User: The target is the SufBD protein from Dielma fastidiosa, possibly just one domain: MAVIYSEEEIRQLIAQLYASDANAGYAALKQLEMMSEEGAAVSLYLDEFFSMLNHKNSYVRNRGLVLIAANAKWDSAQMIDAKLEHFLDHLHDEKPITVRQCVKLLPLLVKDKPELTLKITAALRQAQPMAYSANMQKLIAEDIKQSLALIENAAQR

The starting minibinder has 72 residues: QRIPDLQYMAQLNGVIRKIIARLKKEFPGISPEKWAEIFEKADDFAHDFVAKWGTDDEFAREVEALIRRLIQ

Predicted structure:
Amino acid sequence: MAVIYSEEEIRQLIAQLYASDANAGYAALKQLEMMSEEGAAVSLYLDEFFSMLNHKNSYVRNRGLVLIAANAKWDSAQMIDAKLEHFLDHLHDEKPITVRQCVKLLPLLVKDKPELTLKITAALRQAQPMAYSANMQKLIAEDIKQSLALIENAAQR
Amino acid sequence: QRIPDLQYMAQLNGVIRKIIARLKKEFPGISPEKWAEIFEKADDFAHDFVAKWGTDDEFAREVEALIRRLIQ
Repeated sequence: MAVIYSEEEIRQLIAQLYASDANAGYAALKQLEMMSEEGAAVSLYLDEFFSMLNHKNSYVRNRGLVLIAANAKWDSAQMIDAKLEHFLDHLHDEKPITVRQCVKLLPLLVKDKPELTLKITAALRQAQPMAYSANMQKLIAEDIKQSLALIENAAQR
Repeated sequence: QRIPDLQYMAQLNGVIRKIIARLKKEFPGISPEKWAEIFEKADDFAHDFVAKWGTDDEFAREVEALIRRLIQ
């Protein structure tokens, strides 16, 4: 029997993505990710997830990035394709943890949207983690290397 | 081996909230606006702490020390 999610339930979870309590926002994110694995209902809010990328709070920006990637398989209208540069801008986000999240999500986008591979790999190769601590720069560089490897390995299939 | 960065950041945010809730009782004269400023600076510290990846006890001690300095 198919799982049916009410519109109100989804809207309440989306409202929690803006919560100042990051544990509450993370819990809502996990639930919405699970729903995105099960069907397309959450993908109806892709435009809102892109608007979240403009938010001053980095937790909200990170949750938007995750939900865009989680719904790429449902993006029949190609909103992600049209707004890809908006997503890729976060390879240069002011918060390094947002950069790391963006980098780690790109192989998932490529898996569901292989036509974006060349643009995504070019952006990863051009990313410059210069504004962060030396330790964080090292972690970001390792993340980029890993994401490029995942994309290249998938392409050889 | 480690938990996802977003989950860890949410845990550190929760530690900050617990500390501030306790300190609001200890310092009842501080304005809500000042607490918001303190929270933002403590959260910035948590972002830098993730790069260091210390223990929860180490974070709690360091962020409380920061918050107490900001109260003055």

What is the site like?

Expert: It is mostly helical, with greasy target side chains such as Y26, Y59, I97 and M136 among charged ones such as D21, K95 and R100. The starting binder has no reliable placement on it. All structures and binding effects here are a model's predictions, presumably reasonable but not measured.

User: With no starting contacts to go on, what does A10R+G14A+V50N+K52S do, across binder helices 1 and 2?

Expert: Predicted binding is weaker. The binder remains unplaced, so contacts offer no explanation.

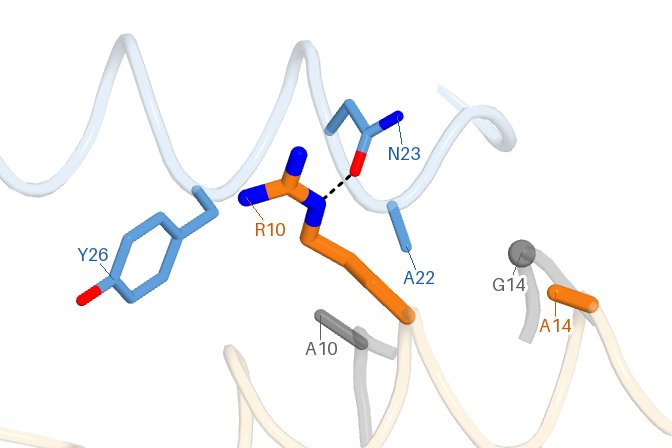
A10R and G14A near target A22, N23 and Y26, with old side chains gray, new ones orange and target residues blue, as in all close-ups. Throughout, dashed lines are the polar contacts of just the one model drawn; a bond that most other predictions lack is treated as absent in the text.

User: And N13K+D43L, one change in each of those helices?

Expert: It is predicted to bind worse, again without a dependable pose.

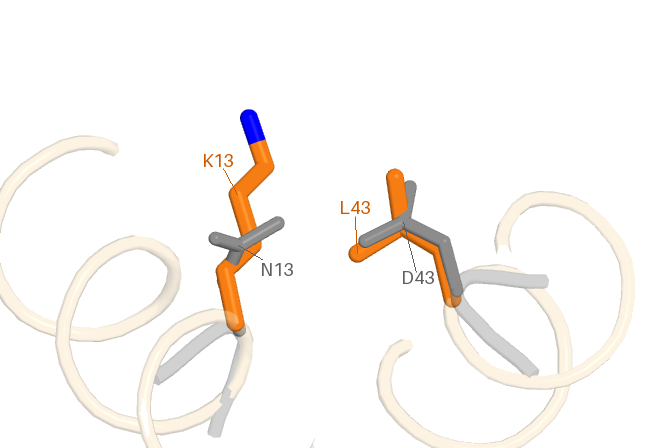
N13K and D43L, with the old binder laid onto the new pose and no target residue near enough to draw.

User: What about A10I+R17K, both in helix 1?

Expert: The predicted effect is negative, and the placement is still uncertain. The starting design remains the baseline.

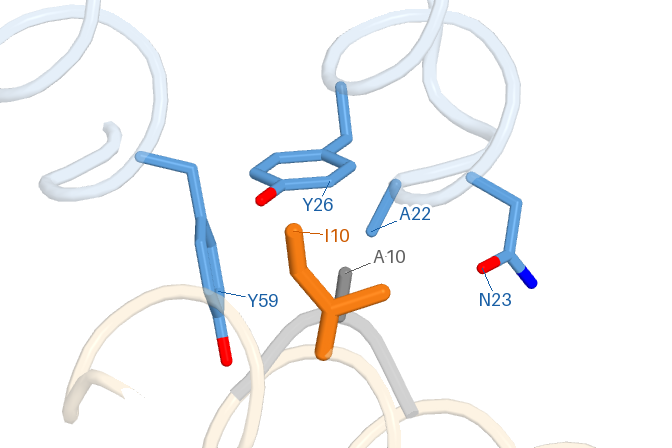
A10I with target A22, N23, Y26 and Y59.

User: P4D+D48E alters a loop proline and a helix 2 aspartate, neither with known contacts. What happens?

Expert: Predicted binding is stronger, and this becomes the baseline. A credible pose appears, with E48 hydrogen bonding to target S133 and D4 making no consistent contact. Glutamate's extra reach may help, but neither change is tested alone.

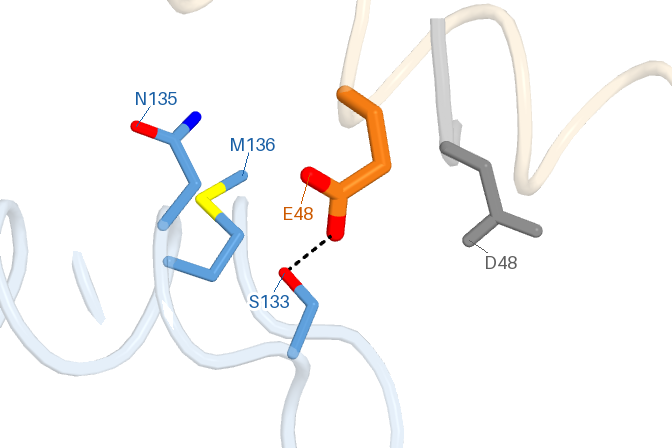
D48E with target S133, N135 and M136.

User: H47 in helix 2 rests against target K95 and I97. How does H47Q fare?

Expert: It is predicted to bind much better and is carried forward. Q47 keeps those neighbors, adds target P96 and hydrogen bonds to the I97 backbone. Its flexible amide probably reaches a partner the rigid ring cannot. Binder M9 also meets target I97, and binder E40 forms a salt bridge with target K95.

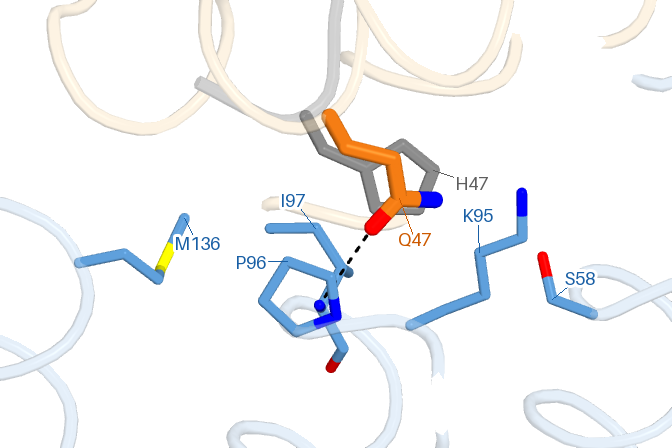
H47Q with target S58, K95, P96, I97 and M136.

User: One turn along, A51 touches target M136. What does A51N do?

Expert: Predicted binding is weaker. N51 hydrogen bonds to target R100 and touches M136 and L139, but binder D5 loses its salt bridge to R100, Q47 leaves target P96, and V50 leaves target I97. The larger side chain may displace useful neighbors.

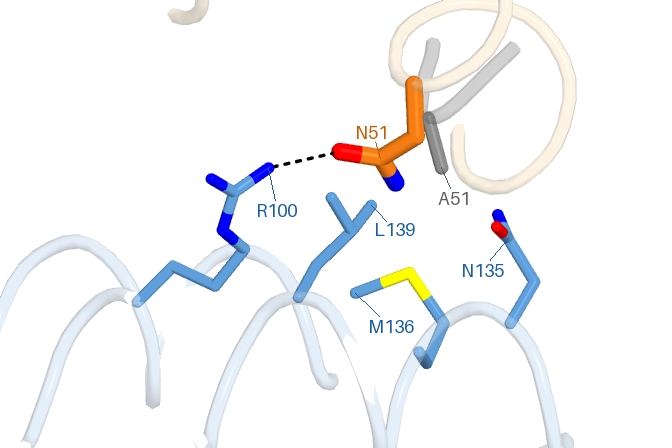
A51N with target R100, N135, M136 and L139.

User: A10 nestles against target A22 and N23. What about A10G?

Expert: The predicted effect is strongly negative. Glycine only grazes them. Helix 2 gains some contacts, but binder D5, L6 and N13 lose target R100, Q101 and Y59, respectively. Alanine's methyl probably both fills space and steadies the helix.

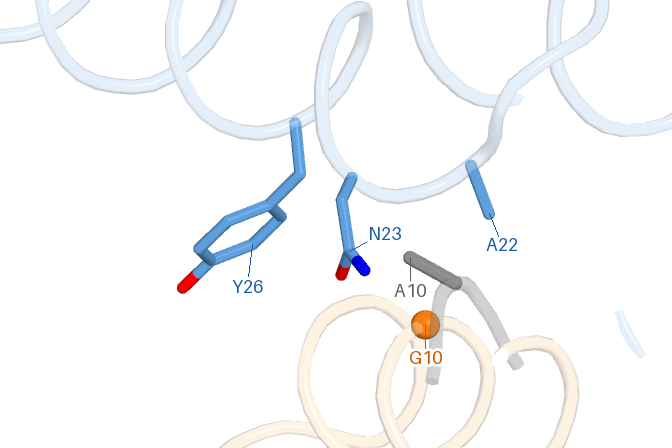
A10G with target A22, N23 and Y26.

User: G14 brushes target N23, and R17 forms a salt bridge with target D21. And G14S+R17K?

Expert: Predicted binding is about the same, so the baseline stays. S14 still just brushes N23, while K17 hydrogen bonds to the target S20 backbone, perhaps compensating for the lost bridge.

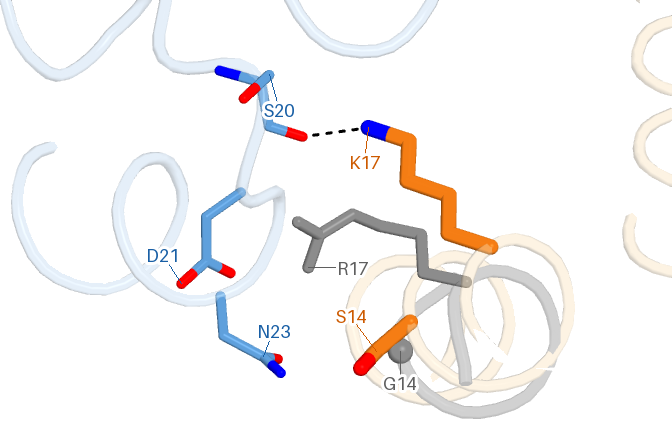
R17K and G14S with target S20, D21 and N23.

User: R17V+E48Q changes the residues contacting target D21 and S133. What follows?

Expert: It is predicted to bind much worse. Neither new residue holds a contact, and binder Q47 slips off target P96. Losing polar anchors on both helices is a plausible cause, though their shares are unknown.

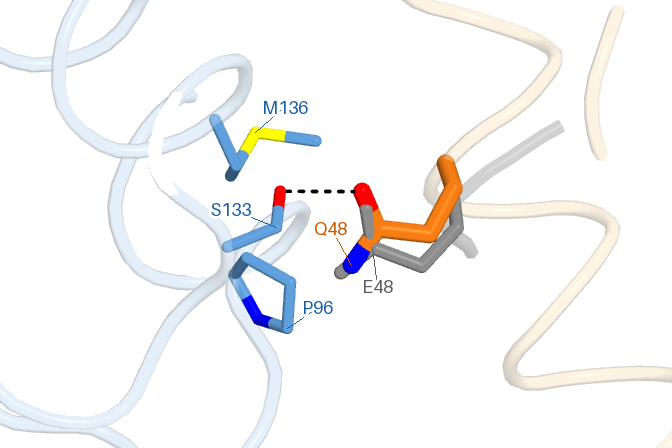
E48Q with target P96, S133 and M136.

User: Q7 lies against target Y26, and E40 pairs with target K95. How about Q7Y+E40Q?

Expert: The predicted effect is negative. Y7 still meets Y26, but neutral Q40 hardly reaches K95. Binder Q47 loses its packing with target K95 and P96, and V50 with I97, so helix 2 may sit less snugly.

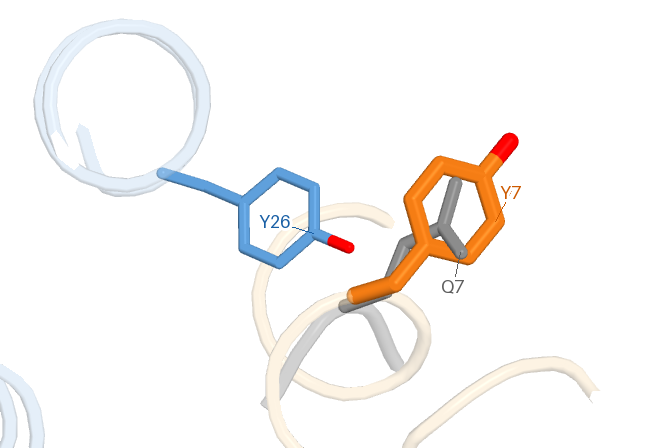
Q7Y with target Y26.

User: In this baseline, D4 hydrogen bonds to target Y26 and pairs with K30. M9 touches target Y59 and I97, N13 touches A22 and Y59, and G14 skims N23. What does D4L+M9L+N13A+G14P do?

Expert: Predicted binding is far weaker, with no trustworthy pose. Removing polar groups and putting proline inside a helix could each contribute.

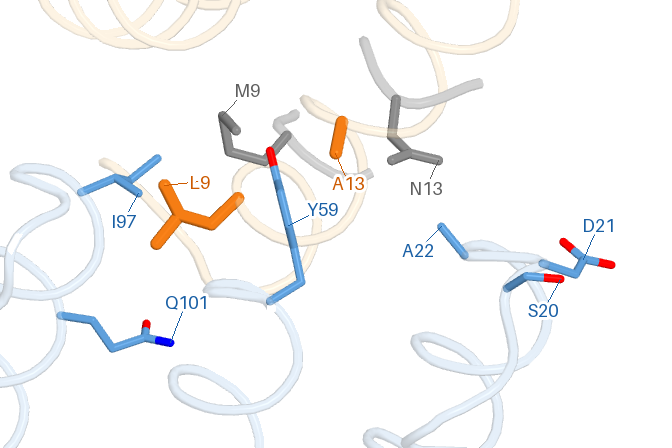
N13A and M9L with target S20, D21, A22, Y59, I97 and Q101.

User: V50 sits against target I97. And V50A?

Expert: It is predicted to bind worse. Alanine seems too short to keep that hydrophobic contact. The salt bridges from binder D5 and R17 also disappear, as does binder A51's contact with target M136.

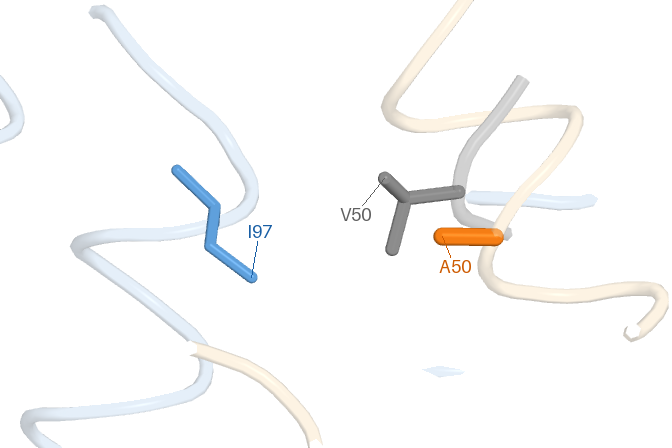
V50A with target I97.

User: What about Q7W, in place of the glutamine beside target Y26?

Expert: Predicted binding is weaker. W7 still touches Y26, and binder A10 and Q11 gain hydrogen bonds to target N23, but R17 loses target D21 and V50 loses target I97. As with tyrosine, a bulky ring may shift the binder.

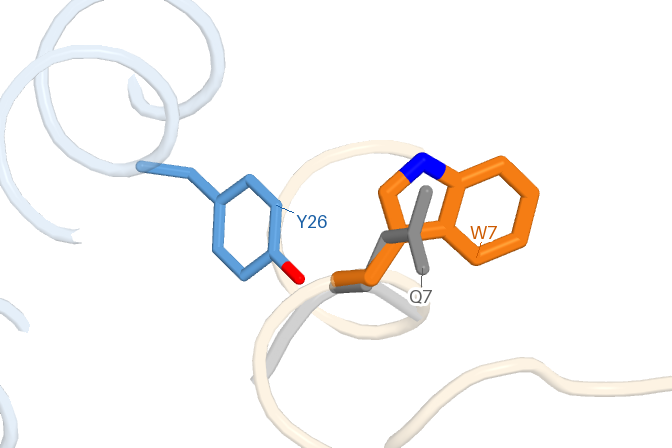
Q7W with target Y26.

User: R17Q removes the charge that pairs with target D21. What happens?

Expert: The predicted effect is roughly neutral, and the baseline stands. Like lysine, Q17 hydrogen bonds to the target S20 backbone, suggesting that a long polar side chain suffices.

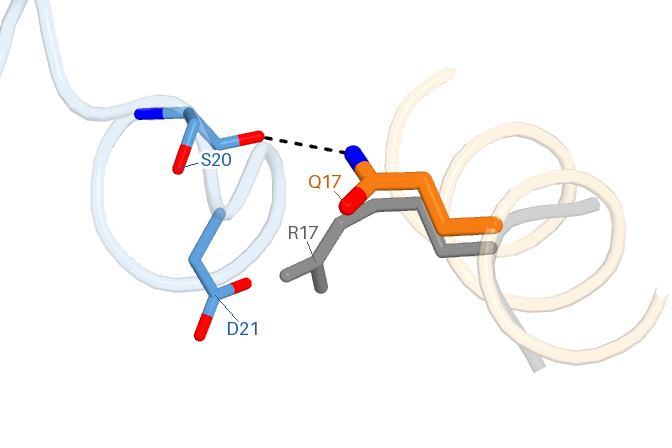
R17Q with target S20 and D21.

User: L6 contacts target Y26, N62 and Q101, and D44 pairs with target K95. N13 meets target A22 and Y59, and A51 meets M136. How does L6P+N13H+D44S+A51N fare?

Expert: It is predicted to bind far worse and has no dependable placement. A51N is already unfavorable alone, and losing the leucine's packing and the aspartate's charge may add to that.

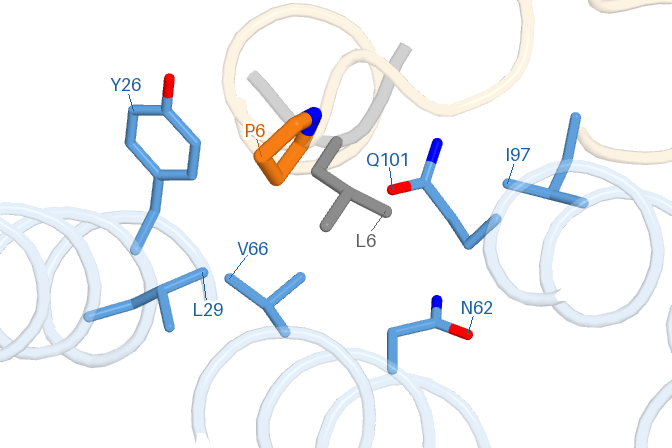
L6P, with the variant laid onto the earlier design's pose, near target Y26, L29, N62, V66, I97 and Q101.

User: V15 and helix 3's D56 have no regular target contact, while R17 and E40 pair with target D21 and K95. What about V15I+R17K+E40D+D56L?

Expert: Predicted binding is stronger, making this the baseline. K17 hydrogen bonds to the target S20 backbone, while I15, D40 and L56 make no lasting contact. Binder E48 now also packs against target S133 and bonds to its backbone. That may help, but no single change can be credited, and the salt bridges at 17 and 40 appear dispensable.

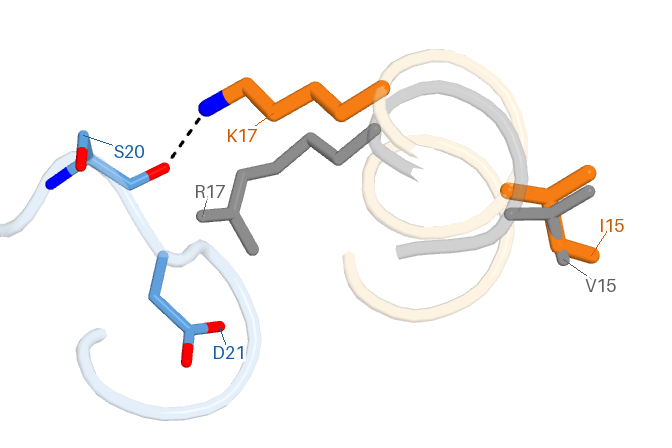
R17K and V15I with target S20 and D21.

User: D4 holds target Y26 and K30, N13 touches A22 and Y59, V50 touches I97, and A51 grazes M136 and L139. And D4N+N13F+V50L+A51V?

Expert: The predicted effect is strongly negative, and the pose becomes uncertain. The lost charge or the added bulk could be responsible.

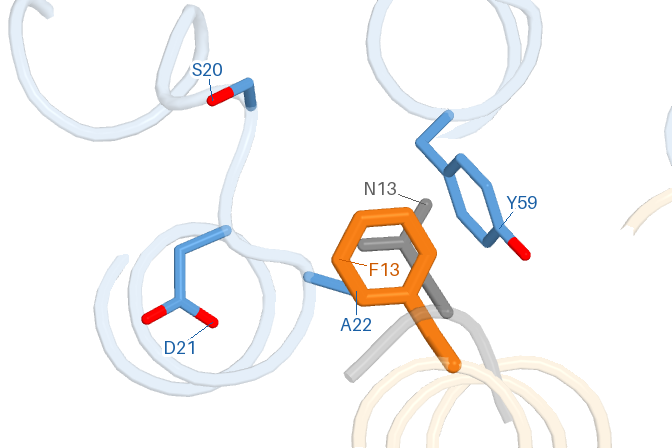
N13F with target S20, D21, A22 and Y59.

User: What does A10P do to the alanine against target A22 and N23?

Expert: Predicted binding is much weaker. P10 keeps both and adds target Y26, but binder D4, L6 and N13 lose packing with target Y26, Q101 and Y59, respectively. Proline lacks a backbone NH and probably distorts helix 1.

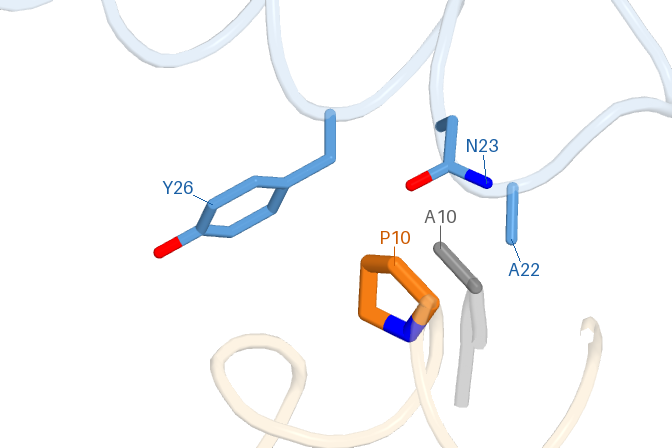
A10P with target A22, N23 and Y26.

User: Which design is best overall, and what does this target want?

Expert: The best carries P4D+V15I+R17K+E40D+H47Q+D48E+D56L and is predicted to bind far better than the start, with a confident interface: QRIDDLQYMAQLNGIIKKIIARLKKEFPGISPEKWAEIFDKADDFAQEFVAKWGTLDEFAREVEALIRRLIQ

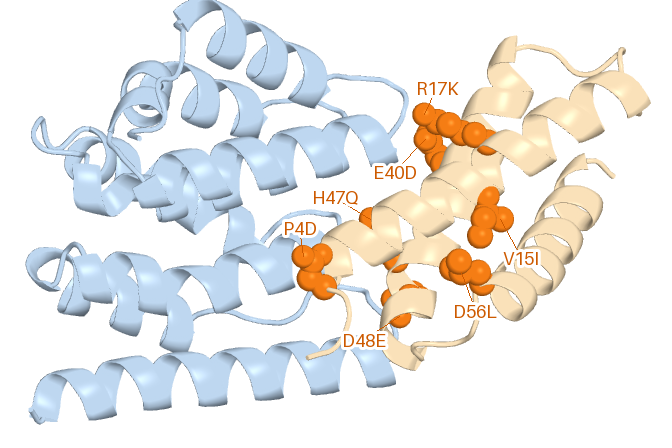
The whole final complex, with the target pale blue, the binder pale orange and side chains that differ from the start as orange spheres.

The predictions favor two helices with closely fitting side chains. On helix 2, the clearest evidence is for glutamine at 47, bonding to the target I97 backbone, with valine at 50 against that isoleucine and a small residue at 51. On helix 1, they favor alanine at 10 against target A22 and N23, glutamine over an aromatic at 7, and a long polar residue at 17.

Other contacts are untested individually. Hydrophobic binder L6 and M9 cover target Y26, Y59 and I97, and binder N13 meets target A22 and Y59. Acidic binder residues supply the rest: D4 to target Y26 and K30, D5 to R100 and K104, D43 to Y59, D44 to K95, and E48 to S133.

The predictions argue against glycine or proline at 10, shrinking 50, and adding bulk at 7 or 51, where new contacts can come at the expense of existing ones.